# Antibody Fv replacements against a surface-adhesin protein E-like domain

The target is a surface-adhesin protein E-like domain-containing protein from a Betaproteobacteria bacterium.

Target sequence: MKKLCALALLLTVHGAQADWVALAEQNGATFYIDLQTVTGSGELRQVWEMMDMPQPDAEGVRSVRFQMEYDCKGKRSRGLEMLAFADSMSAGKELARLGEDPEGWEDIESGSLYDKRLRAACGK

Starting Fv, numbered sequentially along each chain: VH: QVQLQQSGAELVKPGASVKLSCKASGYFFNFQSMNWVRQRPEQGLEWIGWIKPSSGNTQYNEKFKGKATLTTDTSSSTAYMQLSRLTSEDSAVYFCARYHIIEQTTYWGQGTLVTVSA VL: DIVMTQSPATLSVTPGDRVSLSCRASQSIGTNLHWYQQKSHESPRLLIKYASTLISGIPSRFSGSGSGSDFTLSINSVEPEDVGVYYCQNDGYGRWTFGAGTKLELK

A model of the two together, with the target as the first chain:
Amino acid sequence: MKKLCALALLLTVHGAQADWVALAEQNGATFYIDLQTVTGSGELRQVWEMMDMPQPDAEGVRSVRFQMEYDCKGKRSRGLEMLAFADSMSAGKELARLGEDPEGWEDIESGSLYDKRLRAACGK
Amino acid sequence: QVQLQQSGAELVKPGASVKLSCKASGYFFNFQSMNWVRQRPEQGLEWIGWIKPSSGNTQYNEKFKGKATLTTDTSSSTAYMQLSRLTSEDSAVYFCARYHIIEQTTYWGQGTLVTVSA
Amino acid sequence: DIVMTQSPATLSVTPGDRVSLSCRASQSIGTNLHWYQQKSHESPRLLIKYASTLISGIPSRFSGSGSGSDFTLSINSVEPEDVGVYYCQNDGYGRWTFGAGTKLELK
Repeated sequence: MKKLCALALLLTVHGAQADWVALAEQNGATFYIDLQTVTGSGELRQVWEMMDMPQPDAEGVRSVRFQMEYDCKGKRSRGLEMLAFADSMSAGKELARLGEDPEGWEDIESGSLYDKRLRAACGK
Repeated sequence: QVQLQQSGAELVKPGASVKLSCKASGYFFNFQSMNWVRQRPEQGLEWIGWIKPSSGNTQYNEKFKGKATLTTDTSSSTAYMQLSRLTSEDSAVYFCARYHIIEQTTYWGQGTLVTVSA
Repeated sequence: DIVMTQSPATLSVTPGDRVSLSCRASQSIGTNLHWYQQKSHESPRLLIKYASTLISGIPSRFSGSGSGSDFTLSINSVEPEDVGVYYCQNDGYGRWTFGAGTKLELK
């Protein structure tokens, strides 16, 4: 019973919390992806990512959680939603929320940070 | 890829107005403020003001109140600056610039030269 | 109003020199100080944000230090391509304030 309860708790805790995997550090910020949120069919994948800063920026933002869509074959990406937060790791006050990027799809350059994020989301 | 593409050079007469554009590509145009900066020949950088597309809110350097008017068109990811009642002292290169929150750096447009000549 | 004072106005150097450029704020700004490089006929380029964070793609010979009101941009071995004007900038409360710039030139 004790080991079964511990195993169930670990699965519950894991499923109840985002599983942020650090992908890179760039310009003082850390970029994360939650592979448990990957959805999609065919060549399209949607995933939640996060950018975390060591200090708030000039507008008071400390972290950003954002949903991306990747075209795994076409090597393109677009933003579906973004939420900005006052504290680290999507904590604190939600400062802003934006919907789908009006520009739509953007090409991904090989070797870029976007390419690394696409590869993670597409299982490559 | 994130880019700021500014409109082409302007040659205008004193007293006229011009409207400069700055088209952003890349994610989340509507969130971060677009800043505008003037650089007169052989001079430093002068901040004009900013506009936040998500709210339409603006902040101006007092020096440019009444001279510059900032607007945006969020459907085309474009910021605009109208300069009014131009004089020869307004002849300069005008830059747009914005901090891109996902890229964690500041991007600058290539600049638009405005020449005010009789 | 915050005033950013840069010194020297012009710095003449030889390739390989170690140089330091000074920026002083008229009041404490914490680490809210950014450094830009502008080469002739180009747009400004962000080198360092928040006093000491080097931007991706900027050569490691550049570094920044300071907090409060006194800040320094250092180049540990100047190269000919470093010629240009260097500006410090504060963006507290969303307002951008630039120093007058330091022109770096070759002897």

All structures and binding outcomes are computational estimates, and none has been measured.

## 1. Heavy-chain E103D

Predicted affinity following heavy-chain E103D increases over the starting design. Like the glutamate, this CDR-H3 aspartate packs against and hydrogen-bonds to target Y114, while its backbone bonds to target N27. Unchanged contacts leave the gain unexplained, though a shorter acid may be easier to hold in place. The candidate becomes the template, the best design so far, on which further replacements are made.

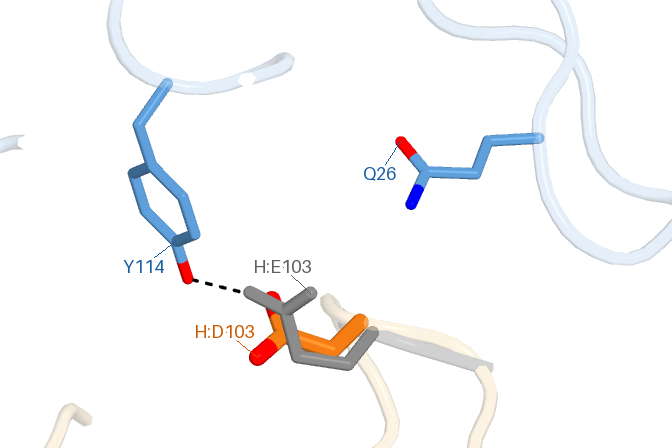
Heavy-chain E103D is shown near target Q26 and Y114, with the old side chain gray, the new one orange and target residues blue. Here and below, any dashes link polar atoms that lie close in one sampled model; the text counts only contacts that most of the models share.

## 2. Heavy-chain S54Y/I102F

Heavy-chain S54Y/I102F greatly weakens predicted binding. The pose shifts: F102 leaves the isoleucine's site on target V64 and F66 for E59, V61, L95 and A96. In CDR-H2, where serine had no stable contact, Y54 meets target Q26, F31 and Y114. The salt bridge from heavy-chain K23 to target E103 breaks. Either bulky ring could be responsible, and the template stays.

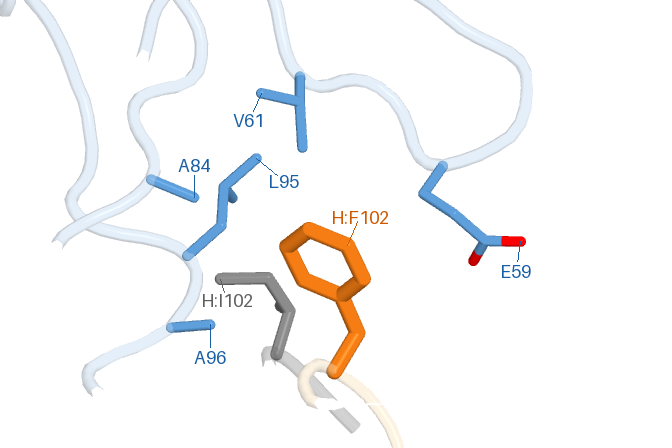
Heavy-chain I102F is shown near target E59, V61, L95 and A96, with the old binder overlaid on the new pose.

## 3. Heavy-chain Q104P

The binder is changed by heavy-chain Q104P, and severe impairment of binding is predicted. The CDR-H3 glutamine rests against target A29, M51 and M53, whereas the candidate cannot be placed reliably. Proline lacks that reach and constrains the backbone, which may distort the loop. It is discarded.

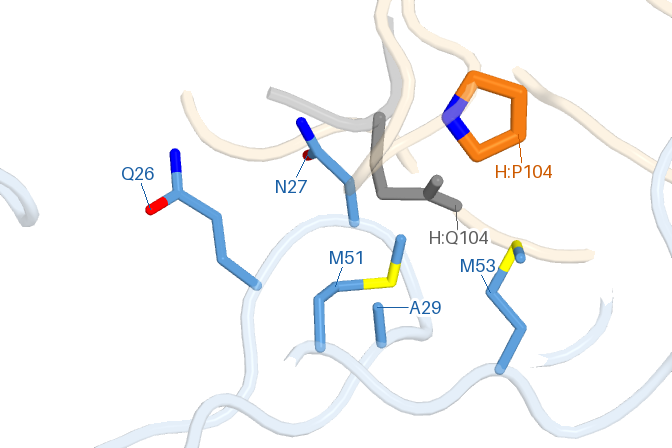
Heavy-chain Q104P is overlaid on the earlier pose near target A29, M51 and M53.

## 4. Heavy-chain D103N/T105S, light-chain Y50R

Predicted affinity after heavy-chain D103N/T105S and light-chain Y50R stands far below that of the template. The Fv adopts another pose, in which none of the new residues holds a stable contact. The bonds from D103 to target N27 and Y114 vanish, as do marginal contacts from T105 and Y50. Losing the acid may matter, but its effect is not isolated. The template is retained.

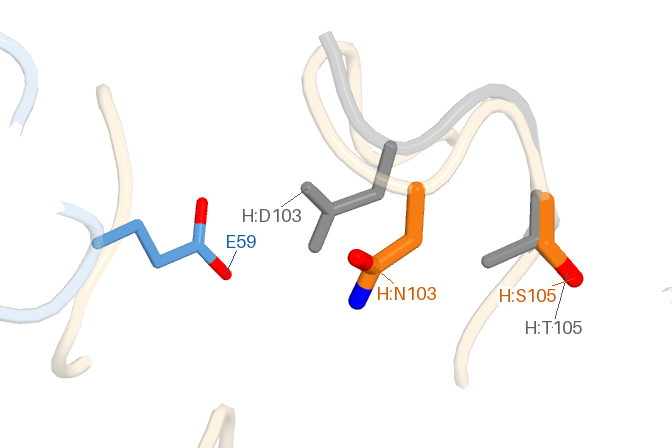
Heavy-chain D103N/T105S is shown with target E59, the old binder overlaid on the new pose.

## 5. Heavy-chain F31Y/N57D

Heavy-chain F31Y/N57D, placed in the template, is predicted to favor binding. The CDR-H1 tyrosine keeps the phenylalanine's packing on hydrophobic target M82, A96 and L98 but gives up V61 and A84. CDR-H2 position 57 has no stable contact before or after. The contacts do not explain the gain, and both replacements carry forward.

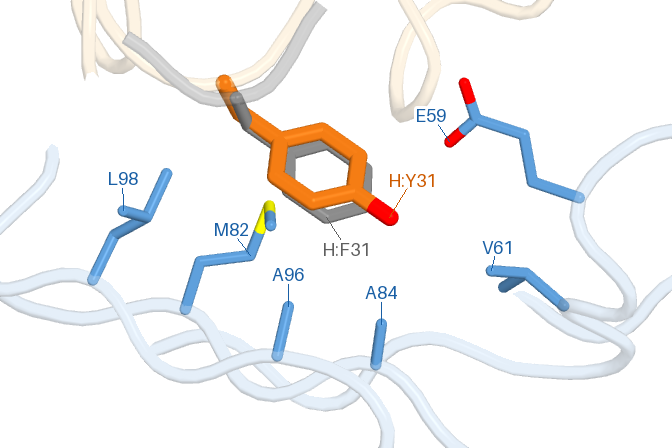
Heavy-chain F31Y is shown near target V61, M82, A84, A96 and L98.

## 6. Heavy-chain N30H/I101L

Modelled affinity following heavy-chain N30H/I101L is roughly maintained. H30, like the asparagine, only grazes target L98. L101 keeps the isoleucine's contacts with target V61 and V64 and adds M51 and M82, while heavy-chain Y27 loses target M68 and G79. Either aliphatic side chain appears to suit this nonpolar patch. The template stays.

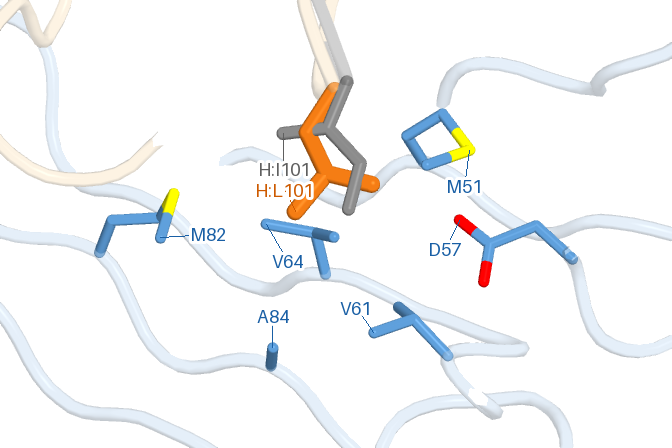
Heavy-chain I101L is shown near target M51, V61, V64 and M82.

## 7. Heavy-chain N30Q

Heavy-chain N30Q leaves predicted binding essentially unchanged. The longer amide packs against target L98, which asparagine only brushes. Together with the histidine result, this suggests that position 30 is peripheral. The replacement is not kept.

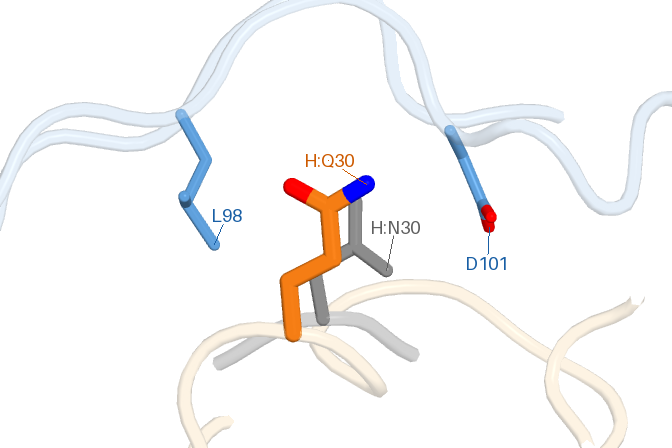
Heavy-chain N30Q is shown near target L98 and D101.

## 8. Light-chain L54I/S56Q

The binder is changed by light-chain L54I/S56Q, with no net effect on computed binding. In CDR-L2, position 54 still skims target N27. Q56 retains the serine's packing on target Q26 and its backbone hydrogen bond to N27, which plausibly depends little on the side chain. The template is unchanged.

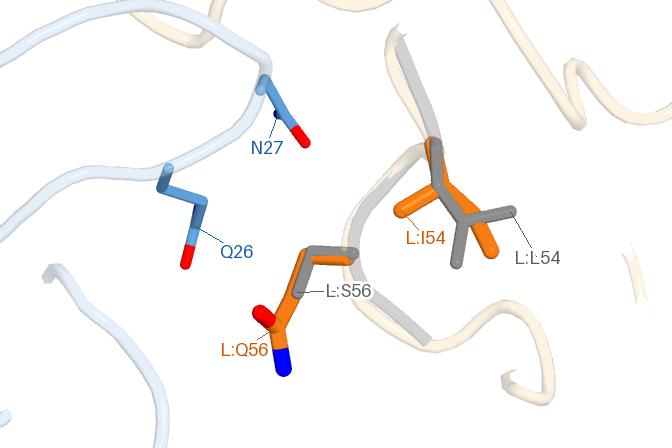
Light-chain L54I/S56Q is shown near target Q26 and N27.

## 9. Heavy-chain Y27T/T106I, light-chain K49F

Predicted affinity after heavy-chain Y27T/T106I and light-chain K49F stands above that of the template. In CDR-H1, T27 keeps the tyrosine's packing on target M68 and R78, loses G79, and hydrogen-bonds to Y114 instead of packing against it. Position 106 still lacks stable contact, and framework F49 gives up the lysine's hydrogen bond to the target N27 backbone.

Elsewhere, heavy-chain F28 gains target M68 and heavy-chain Y99 bonds to target D57, although heavy-chain D103 loses its bond to N27. The smaller threonine may let neighboring residues settle, but no replacement can be credited alone. This candidate becomes the template.

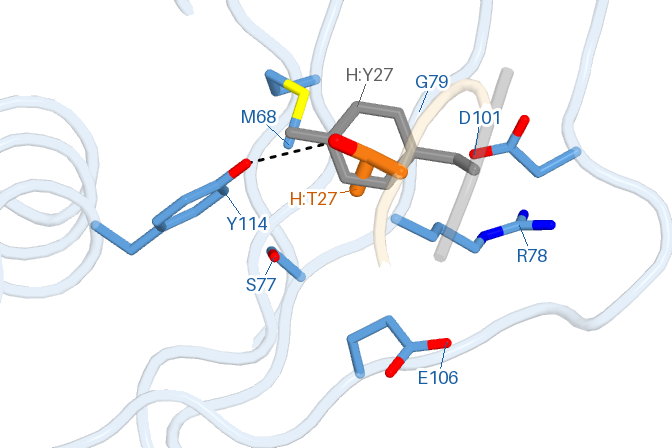
Heavy-chain Y27T is shown near target M68, R78, G79 and Y114.

## 10. Light-chain F49Y/Y50S

Light-chain F49Y/Y50S appears highly unfavorable to modelled binding. In a different pose, Y49 bonds to the backbone of target P102, whereas phenylalanine grazed N27. S50 has no stable contact, forfeiting the tyrosine's packing on target Q55 and D57. Serine may be too short for that loop, though the new hydroxyl at 49 could also contribute. Neither replacement is kept.

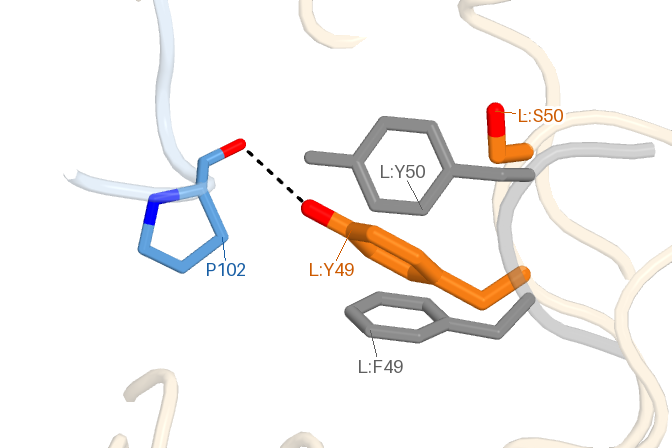
Light-chain F49Y/Y50S is shown with target P102, the old binder overlaid on the new pose.

## 11. Heavy-chain Y31A, light-chain D91L

Predicted affinity following heavy-chain Y31A and light-chain D91L decreases sharply. A31 retains target M82 but loses A96, and nearby heavy-chain T27 loses target R78 and Y114. CDR-L3 position 91 remains in marginal contact with target A58. Removing the ring probably undermines CDR-H1 packing, although D91L may share the cost. The template stays.

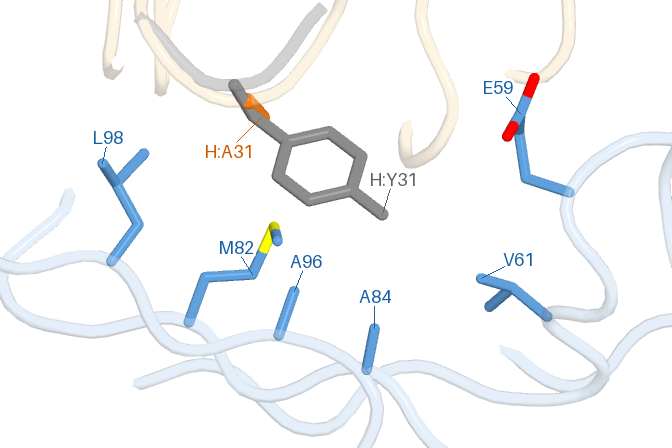
Heavy-chain Y31A is shown near target M82, A96 and L98.

## 12. Heavy-chain G26D/I102M, light-chain L54V

Heavy-chain G26D/I102M with light-chain L54V weakens predicted binding. D26 loses the glycine's backbone bond to target E106 and puts an acid beside acidic target D101 and E106, where repulsion is plausible. M102 keeps target F66 but loses V64 and M82, while V54 still grazes target N27. Heavy-chain T27 also loses its bond to target Y114. The causes cannot be separated, and the candidate is dropped.

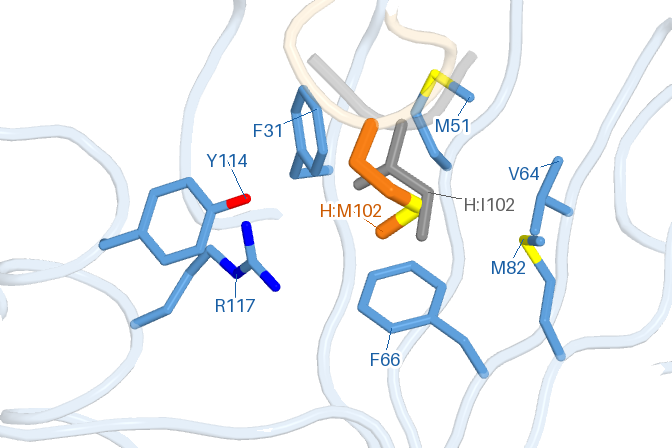
Heavy-chain I102M is shown near target V64, F66 and M82.

## 13. Light-chain Y50R

The binder is changed by light-chain Y50R, and no net effect on binding is predicted. Arginine keeps the tyrosine's packing on target D57, without a salt bridge, and loses Q55. Light-chain N32 gains target A58, while the salt bridge from heavy-chain K52 to target E59 disappears. This tolerance suggests that the heavy-chain replacements contributed to the loss in candidate 4, although the template differed. The tyrosine is retained.

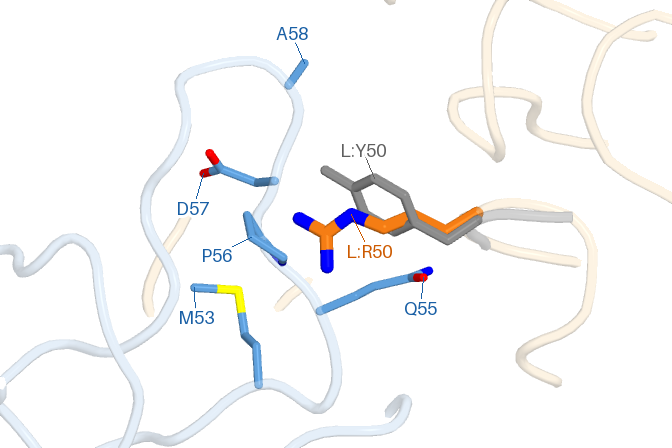
Light-chain Y50R is shown near target Q55, D57 and A58.

## 14. Heavy-chain T27N/Y31R, light-chain Y50F

Predicted affinity after heavy-chain T27N/Y31R and light-chain Y50F stands about level with that of the template. Heavy-chain N27 keeps target R78, loses M68, and trades the bond to Y114 for bonds to S77 and the G79 backbone. R31 packs on target M82 and L98 rather than M82 and A96, and forms a salt bridge with E59; its long side chain may substitute for the ring. F50 preserves packing on target Q55 and D57, suggesting that the hydroxyl is dispensable. The template stays.

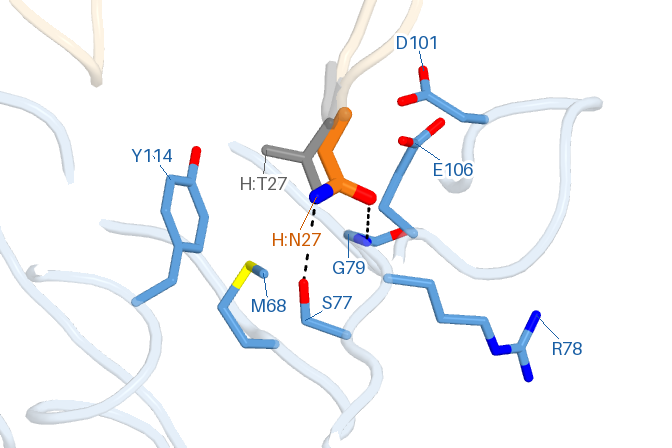
Heavy-chain T27N is shown near target S77, R78, G79 and Y114.

## Final design and target preferences

Candidate 9 is the best overall, carrying heavy-chain Y27T/F31Y/N57D/E103D/T106I and light-chain K49F. Its interface is confidently modelled, and its predicted binding far exceeds that of the starting design.

Final Fv: VH: QVQLQQSGAELVKPGASVKLSCKASGTFFNYQSMNWVRQRPEQGLEWIGWIKPSSGDTQYNEKFKGKATLTTDTSSSTAYMQLSRLTSEDSAVYFCARYHIIDQTIYWGQGTLVTVSA VL: DIVMTQSPATLSVTPGDRVSLSCRASQSIGTNLHWYQQKSHESPRLLIFYASTLISGIPSRFSGSGSGSDFTLSINSVEPEDVGVYYCQNDGYGRWTFGAGTKLELK

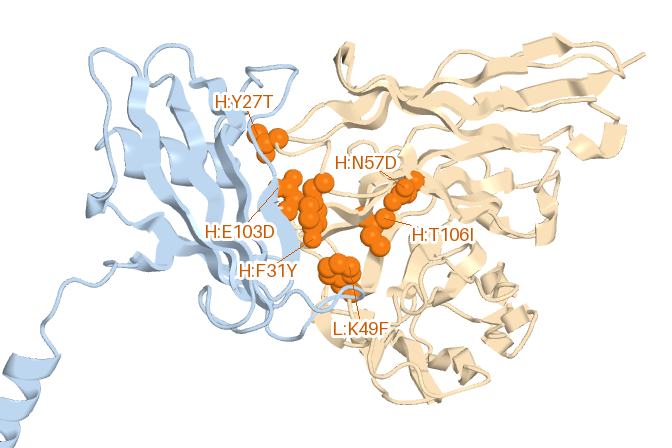
The final complex is shown with the target pale blue, the binder pale orange and side chains that differ from the start as orange spheres.

The predictions favor hydrophobic coverage of the target strands around V64, F66, M68 and M82, supplied by heavy-chain F28, I102 and an aliphatic residue at 101. Heavy-chain position 31 appears to need a large side chain, either aromatic or arginine. Heavy-chain D103 and a small polar residue at 27 suit the region around target Y114, while Q104 covers target A29, M51 and M53.

Around this core, heavy-chain K23 and K52 pair with target E103 and E59, and heavy-chain G26 bonds to E106. Light-chain position 50 accepts tyrosine, phenylalanine or arginine beside target D57.

The clearest replacement to avoid is heavy-chain Q104P. Heavy-chain G26D, Y31A, I102F, I102M and D103N, and light-chain Y50S, also warrant caution, though each lowers predicted binding only in combinations that leave its own share uncertain.